# Nanobody designs against a RelE/ParE family toxin

The target was a type II toxin-antitoxin system RelE/ParE family toxin from a Candidatus Woesearchaeota archaeon.

Target sequence: MYAVFRTEKFDKELIKQFSKEEQRRVENFEKKQLAENPHVGDPLGHMFFREKKVGGKRVYFLIYDDVRAVLMVAVSDKKAQQETIDEIKGRLEDYHEIVKESIKQHGEYGHP

Starting nanobody, numbered sequentially along the chain: QVQLQESGGGLVQAGGSLRLSCAASGSIFSFYYLGWYRQAPGKQRELVAVIVANRIKYADSVKGRFTISRDNAKNTVYLQMDSLRPEDTAVYYCNARSPLSGFGDYWGQGTQVTVSS

Structure prediction before any mutation:
């Protein structure tokens, strides 16, 4: 099983940009697909960096096999796709480090 | 768990300067939402300065006088306070917040800054 995390930005933008039905589809995708096998969706230049289309919009996620985690990092419409991809690519190592450390802190000491 | 320790507070004359430090345990300090807040007696805690994803925001009352910065190698955030005024008198708190949803805030114990006329 993979642990599925979200950034706060992802959460806020999902609520702002996605309908309730679309939000439920994303939740089901996280729980039923990503948690079990996250190697789905369309690769974006790296096999660990993927997108999934939902209702003409896109969700972006990063797969970390080393710590068995997925990070939901951003959403966009079609027009903002390339800008969003470029922004994520500029922060790939940052995202990986925060996920690894967050798992280490919570996995070693239990929940906060 | 992240633990925060403030230092550098004290008594200073109006027009003077202080540098507050906040040291954190943990190696991920560089990615946290980092901030300084303050609380004067009988008032609500208020934002002073924050660093969010390499963006910095200041409260209007301190703009141009205070500078927030960070040293990721030392896991430390600083607040340089110049041109201090009596109304800056407060307990100053360091705050670190994970950018990941579902993780809570971490707060220091606070350090007293007193600005005399």
């Amino acid at each position: 099983m993979y642990a599925v995390f979200r950034t706060e930005k992802f959460d806020k933008e999902l609520i702002k940009q996605f309908s309730k039905e679309e939000q439920r589809r994303v939740e089901n995708f996280e729980k039923k697909q990503l948690a079990e096998n996250p190697h789905v969706g369309d690769p974006l230049g790296h096999m660990f960096f993927r997108e999934k289309k939902v209702g003409g919009k896109r969700v972006y996620f990063l797969i970390y096999d080393d710590v068995r985690a997925v990070l939901m990092v951003a959403v966009s419409d079609k027009k903002a796709q390339q800008e969003t991809i470029d922004e994520i690519k500029g922060r790939l190592e940052d995202y990986h480090e925060i996920v690894k450390e967050s798992i280490k802190q919570h996995g070693e000491y239990g929940h906060p | 768990q992240v633990q925060l320790q403030e230092s550098g507070g004290g008594l200073v004359q109006a027009g003077g300067s202080l540098r507050l430090s906040c040291a954190a345990s943990g190696s991920i300090f560089s990615f946290y939402y980092l901030g300084w807040y303050r609380q004067a007696p009988g008032k609500q805690r208020e934002l002073v300065a924050v660093i969010v994803a390499n963006r910095i925001k200041y409260a209007d009352s301190v703009k141009g006088r205070f500078t927030i910065s960070r040293d990721n190698a030392k896991n430390t955030v600083y607040l340089q306070m110049d041109s201090l005024r009596p109304e800056d008198t407060a307990v100053y708190y360091c705050n670190a917040r994970s950018p990941l949803s579902g993780f809570g805030d971490y707060w220091g114990q606070g350090t007293q800054v007193t600005v005399s006329s």

Every structure and outcome here was computed, with designs judged at their predicted interfaces rather than by experiment.

## S27D, I28L, P99F and F103T

Combining S27D and I28L in CDR1 with P99F and F103T in CDR3 gave a far poorer predicted binder. Originally, Ile28 and Pro99 touched the target's helical Ile98, and Phe103 lay against its Phe5, Ser102 and His106. The variant could not be placed reliably. Threonine may have supplied too little nonpolar surface, though any of the edits could have contributed.

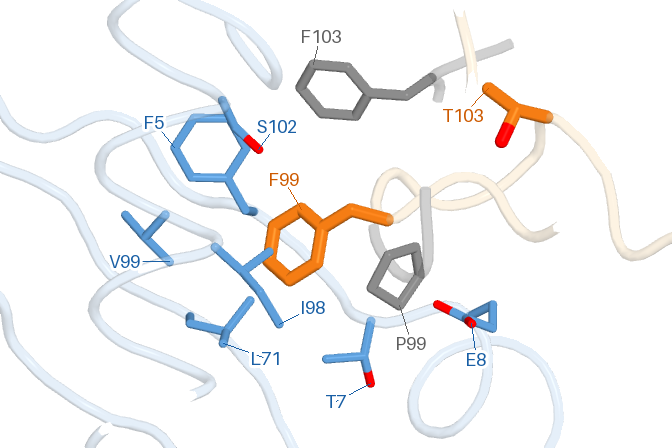
P99F and F103T near target Phe5, Ile98 and Ser102, with old side chains gray, new ones orange and target residues blue. Each close-up shows one of several predicted models, with close polar atoms joined by dashes; some don't hold up in repeat predictions, and the text doesn't count them.

## P99L, S101A and F103W

With P99L, S101A and F103W, all in CDR3, the nanobody was predicted to bind much worse. Ser101 had hydrogen-bonded to the target's Asp11 and to its backbone from Arg6 to Glu8. Alanine lacks the hydroxyl, but with no dependable pose, the loss could not be traced to that change.

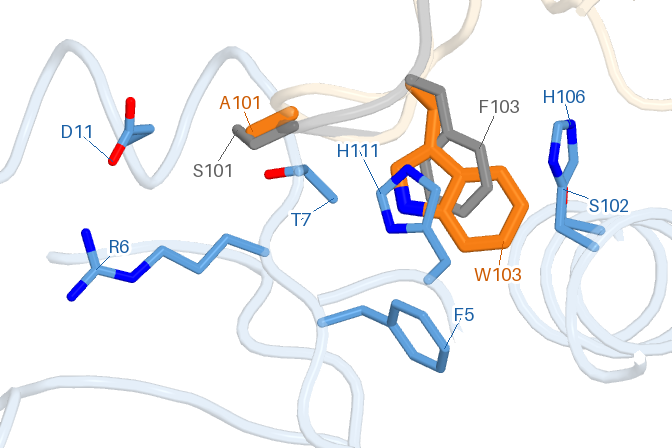
S101A and F103W with target Phe5, Arg6, Asp11 and His106.

## S101R and Y106V

The CDR3 edits S101R and Y106V left predicted binding about the same. Arg101 kept the backbone bond to the target's Arg6 and gained a salt bridge to its Asp11, but also brought a positive charge close to Arg6. Those effects may have cancelled. Binder position 106 had no steady contact before or after.

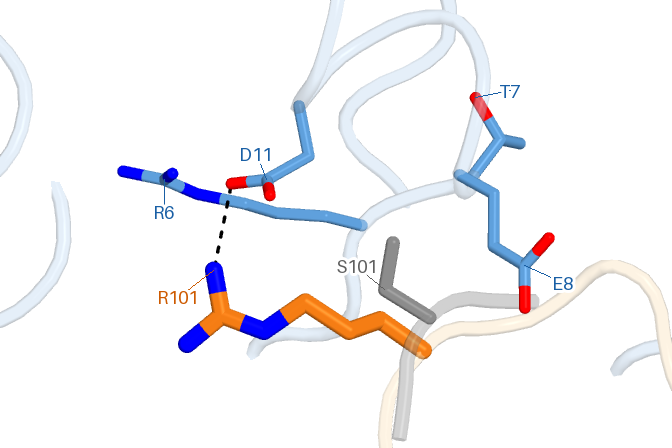
S101R beside target Arg6, Glu8 and Asp11.

## A53H and R97H

A53H in CDR2 and R97H in CDR3 also made little difference to predicted binding. The pose shifted, and His53 reached the target's Glu97, where alanine had made no lasting contact. Meanwhile, Arg97's salt bridge to the target's Glu8 became a hydrogen bond from histidine, perhaps offsetting that gain.

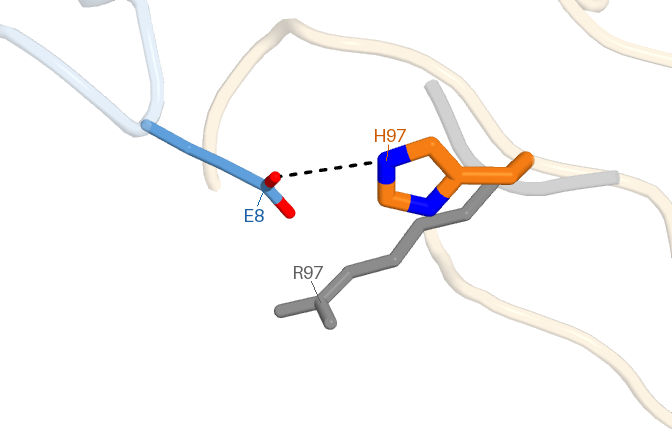
R97H beside target Glu8.

## F29L, Y32E and S101A

F29L and Y32E in CDR1, together with S101A, produced a better predicted binder, which became the working design. Tyr32 had rested on the target's Ile98; in a shifted pose, Glu32 formed a salt bridge with its Arg91. Leu29 only grazed the target, but Ser27 and Ser30 gained hydrogen bonds to target Gln105, while Phe31 lost contact with target Asp94.

Ala101 gave up the hydroxyl's bonds yet kept its backbone bond to the target's Arg6, suggesting that the hydroxyl was dispensable. The gain could not be assigned to one edit.

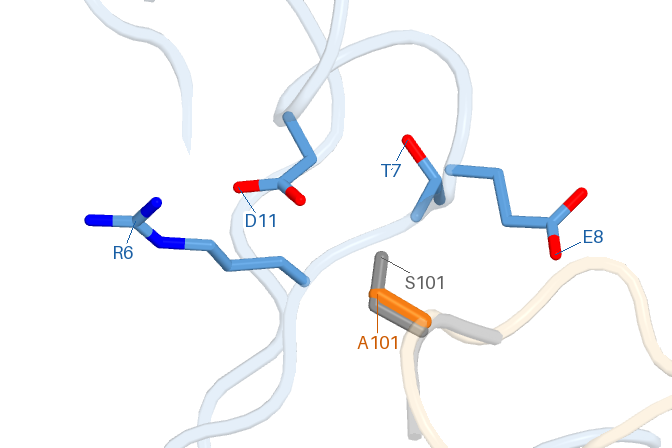
S101A with target Arg6, Thr7, Glu8 and Asp11.

## S30K and F103Y

After S30K and F103Y, the design was predicted to bind worse. Like serine, Lys30 touched the target's Glu101 and hydrogen-bonded to its Gln105. Tyr103 kept phenylalanine's contacts and added the target's His106. The contacts did not explain the decline.

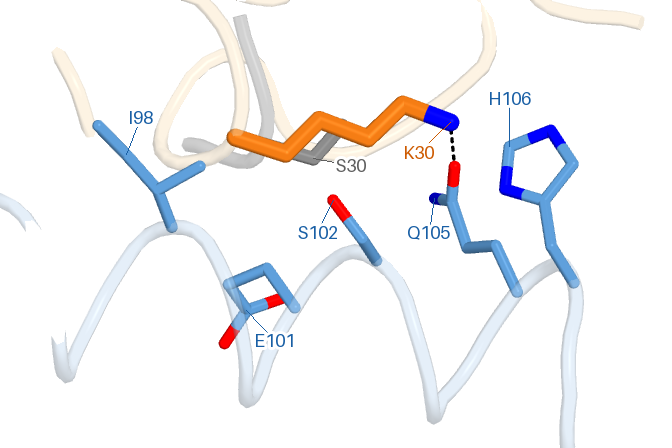
S30K near target Glu101, Ser102 and Gln105.

## S30R and F103Y

Pairing S30R with F103Y gave a predicted binder on a par with the working design. Arg30 lay along the target's Glu101, Ser102 and Gln105, although both it and Ser27 lacked the earlier hydrogen bonds to Gln105. Tyr103 touched target Phe5 and His106. Only position 30 differed from the preceding design, so arginine appeared to suit it better than lysine, perhaps because its flat tip covered more of the helix.

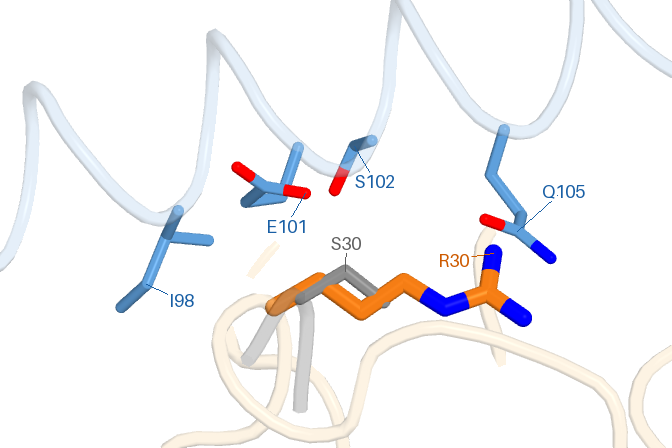
S30R near target Ile98, Glu101, Ser102 and Gln105.

## P99S and L100I

P99S and L100I in CDR3 made the nanobody a poorer predicted binder. Ser99 preserved the backbone bond to the target's Glu8 but lost proline's contact with its Ile98. Ile100 still touched Ile98, exchanging target Leu71 for Phe5 and Val99. A small polar residue may have left this hydrophobic patch underfilled, though the altered branching at position 100 could also have mattered.

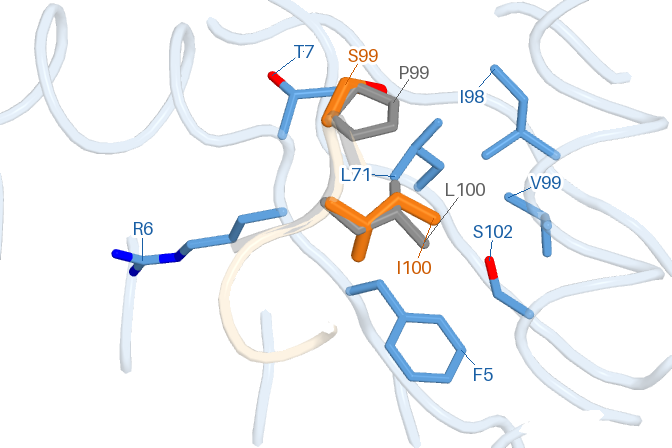
P99S and L100I among target Phe5, Leu71, Ile98 and Val99.

## S30T, E32V and S98T

The design carrying S30T, E32V and the CDR3 edit S98T was predicted to bind far worse. Valine could not reproduce Glu32's salt bridge to the target's Arg91, and the threonines added branching where Ser30 had bonded to target Gln105 and Ser98 had skimmed the surface. No reliable complex emerged to distinguish these possible causes.

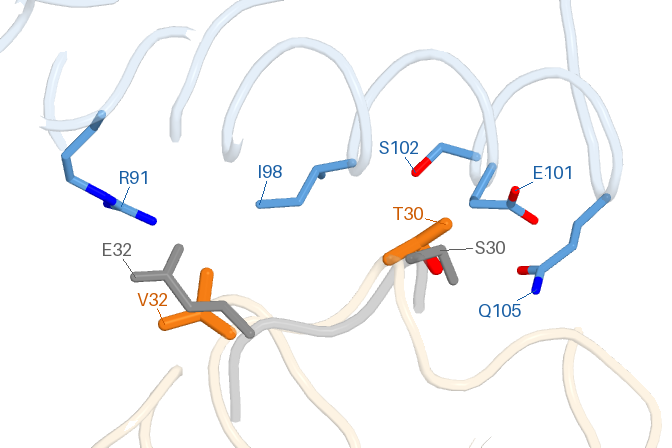
S30T and E32V, overlaid on the working design's pose, with target Arg91, Glu101 and Gln105.

## L29Y, S30G and P99L

L29Y, S30G and P99L together yielded a much poorer predicted binder, and its position on the target was uncertain. Tyrosine added bulk where Leu29 had brushed the helix, while glycine removed the side chain that met the target's Glu101 and Gln105. Either might have unsettled CDR1, and P99L's share was unknown.

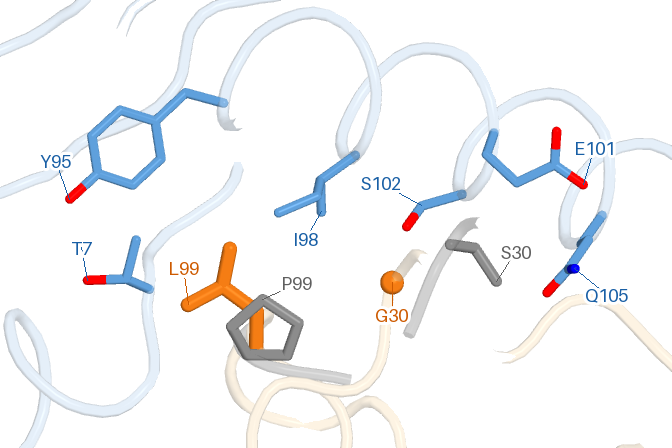
P99L and S30G with target Tyr95, Ile98, Glu101 and Gln105.

## I28L and S98F

Predicted binding was far worse with I28L and S98F. Ile28 had no steady target contact in the working design, and Ser98 only just reached the target's Glu8 and Ser102. The old contacts thus explained little, and no credible new pose was found. A phenyl ring might have crowded the CDR3 loop.

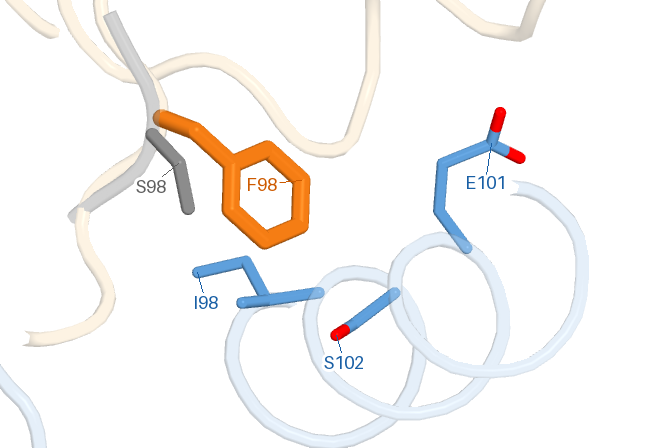
S98F near target Ile98, Glu101 and Ser102.

## G26K, I28L, S30T and P99R

Three CDR1 edits, G26K, I28L and S30T, combined with P99R to give a far poorer predicted binder, again without a trustworthy pose. Arginine introduced a charge where Pro99 had touched the target's nonpolar Ile98. Replacing Gly26, at the interface's edge near target Gln105, may also have restricted the loop's backbone.

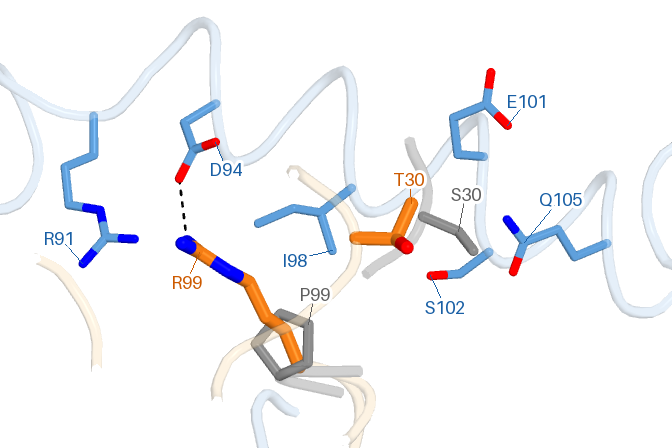
P99R and S30T with target Arg91, Asp94, Ile98 and Gln105.

## S27Q and P99F

The pair S27Q and P99F was predicted to bind much worse. Ser27 had sat against the target's Glu101 with its backbone bonded to Gln105, and Pro99 had met target Glu8 and Ile98. Both replacements were larger and may have fitted badly, but the modelled complex was too uncertain to tell.

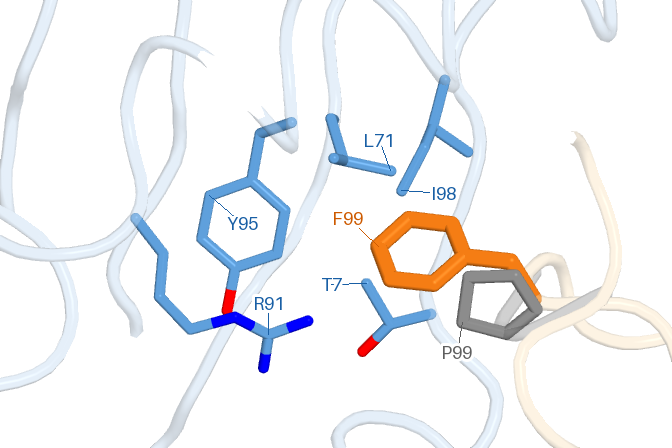
P99F near target Thr7, Leu71, Tyr95 and Ile98.

## S30V and P99L

S30V with P99L gave a better predicted binder and was carried forward. Leu99 retained the backbone bond to the target's Glu8 and the contact with Ile98, while extending to its Thr7 and Tyr95. Neighboring Leu100 traded target Ile98 for Phe5. Val30 lost the hydrogen bond to the target's Gln105 but lay against its Glu101 and Ser102.

Fuller nonpolar packing was a plausible reason for the gain. P99L had also appeared in two much poorer predicted binders, so the accompanying residues evidently mattered.

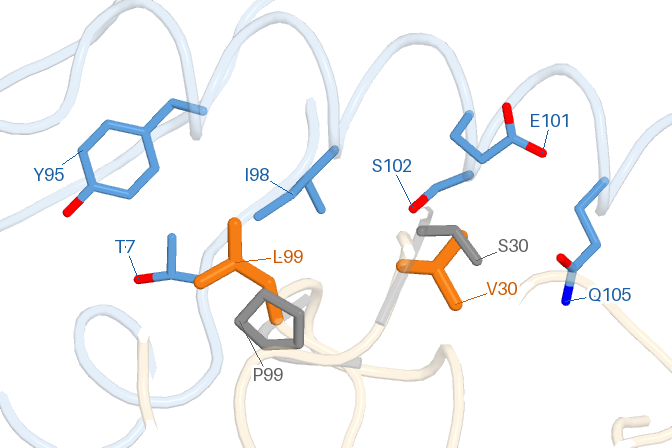
P99L and S30V with target Thr7, Tyr95, Ile98, Glu101 and Ser102.

## N54E and A101N

Adding N54E in CDR2 and A101N in CDR3 left the nanobody predicted to bind far worse. Asn54 had been in faint contact with the target's Asp94, and glutamate put a second negative charge there. Asn101 kept alanine's contacts and added target Asp11, while Leu100 lost target Phe5. Charge repulsion was a likely contributor, though it was not tested alone.

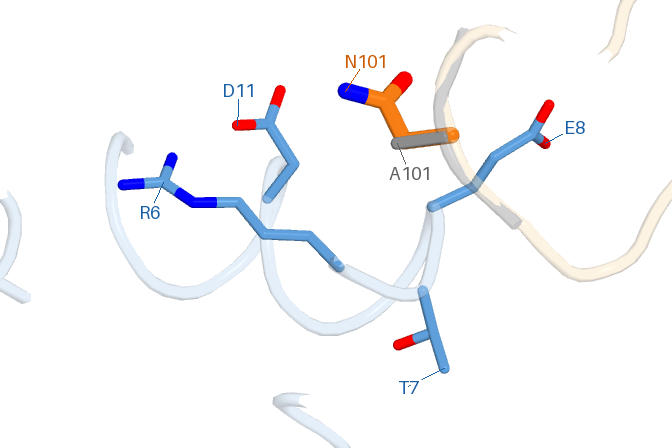
A101N beside target Arg6, Glu8 and Asp11.

## S27D, L29F, L99P and G102I

S27D, L29F, L99P and G102I resulted in a much poorer predicted binder that could not be positioned with confidence. Restoring proline removed the leucine that had reached the target's Thr7 and Tyr95. Asp27 might have repelled target Glu101, and isoleucine added bulk where Gly102 had passed close to target Glu8.

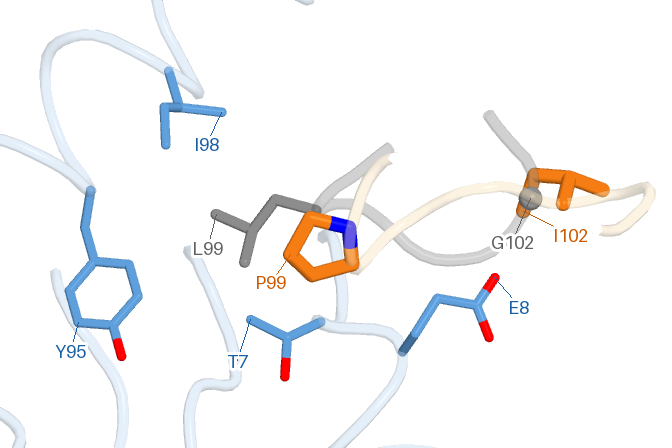
G102I and L99P, overlaid on the working design's pose, with target Thr7, Glu8, Tyr95 and Ile98.

## V30G, V52E, A101P and F103M

With V30G, V52E, A101P and F103M, predicted binding was again far worse, and the pose was unresolved. Proline lacks an amide hydrogen, so it may have broken Ala101's backbone pairing with the target's Arg6. The design also shed Val30's side chain and Phe103's ring, both of which had touched target Ser102. Val52, in CDR2, had made no steady contact.

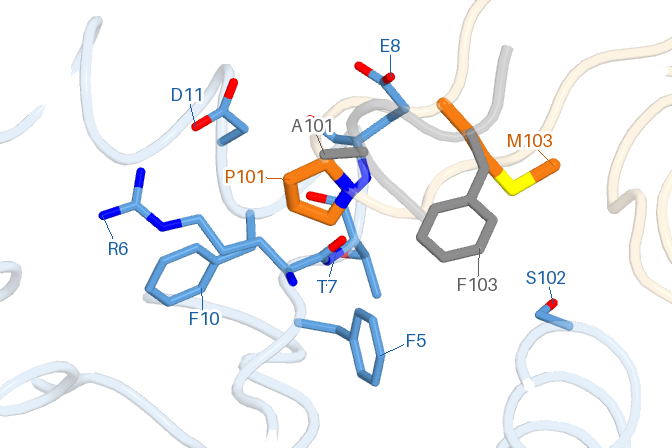
A101P and F103M, overlaid on the working design's pose, with target Phe5, Arg6 and Ser102.

## V52D, A53I, S98A and F103W

V52D, A53I, S98A and F103W made a far better predicted binder, which became the working design. Asp52 formed a salt bridge and a backbone hydrogen bond with the target's Arg91, while Glu32 lost its bridge to that residue. Where alanine had scarcely reached Arg91, Ile53 nestled against target Arg91, Asp94, Tyr95 and Ile98. Asn54 gained a bond to the backbone of target Gly90.

In CDR3, Trp103 left the target's Phe5, kept its Ser102 and His106, and reached Tyr109 and His111 in the loop beyond the helix. Ala98 made no steady contact. The broader interface probably outweighed the losses, including Ser27's bond to target Gln105, but no edit could take sole credit. F103W had earlier been part of a much poorer predicted binder.

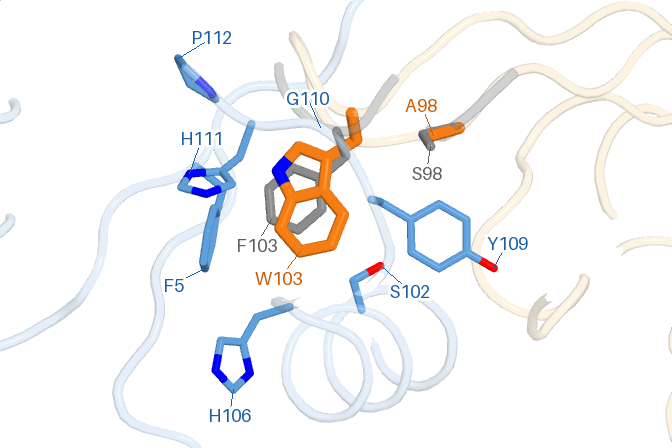
F103W and S98A with target Ser102, His106, Tyr109 and His111.

## L29F, I53V, G102P and W103Y

The design with L29F, I53V, G102P and W103Y was predicted to bind much worse. Leu29 had been touching the target's Glu101, and Gly102's backbone had bonded to its Glu8. Proline may have distorted that backbone, while valine and tyrosine offered less surface than Ile53 and Trp103. Without a convincing pose, these remained inferences.

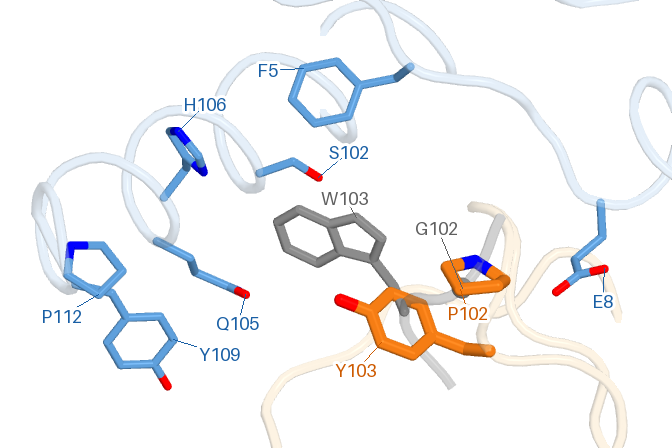
W103Y and G102P with target Glu8, Ser102, His106 and Tyr109.

## What the predictions favor against this target

The best design carried F29L, S30V, Y32E, V52D, A53I, S98A, P99L, S101A and F103W. It was a far better predicted binder than the start, with a confidently modelled interface.

Its sequence: QVQLQESGGGLVQAGGSLRLSCAASGSILVFEYLGWYRQAPGKQRELVAVIDINRIKYADSVKGRFTISRDNAKNTVYLQMDSLRPEDTAVYYCNARALLAGWGDYWGQGTQVTVSS

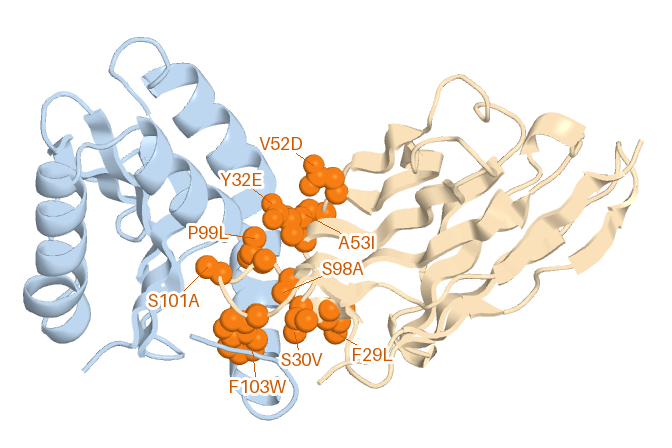
The whole final complex, with the target pale blue, the binder pale orange and side chains that differ from the start as orange spheres.

The predictions favored a CDR3 whose backbone, at binder positions 99, 101 and 102, bonded to the target's Arg6 and Glu8. Alanine sufficed at 101, and glycine remained at 102. Leucines at 99 and 100 covered the nonpolar surface around target Phe5, Tyr95 and Ile98, while tryptophan at 103 reached target His106, Tyr109 and His111.

In CDR2, they favored aspartate at 52 facing the target's Arg91 and isoleucine at 53 against its helix. In CDR1, Ser27, Leu29 and Val30 met target Glu101. These preferences all came from combinations of edits.

On the same evidence, the things to avoid were an acid at binder position 54 near target Asp94, proline at 101 or 102, glycine at 30, a bulky ring at 98, and an aromatic, small polar or charged residue at 99.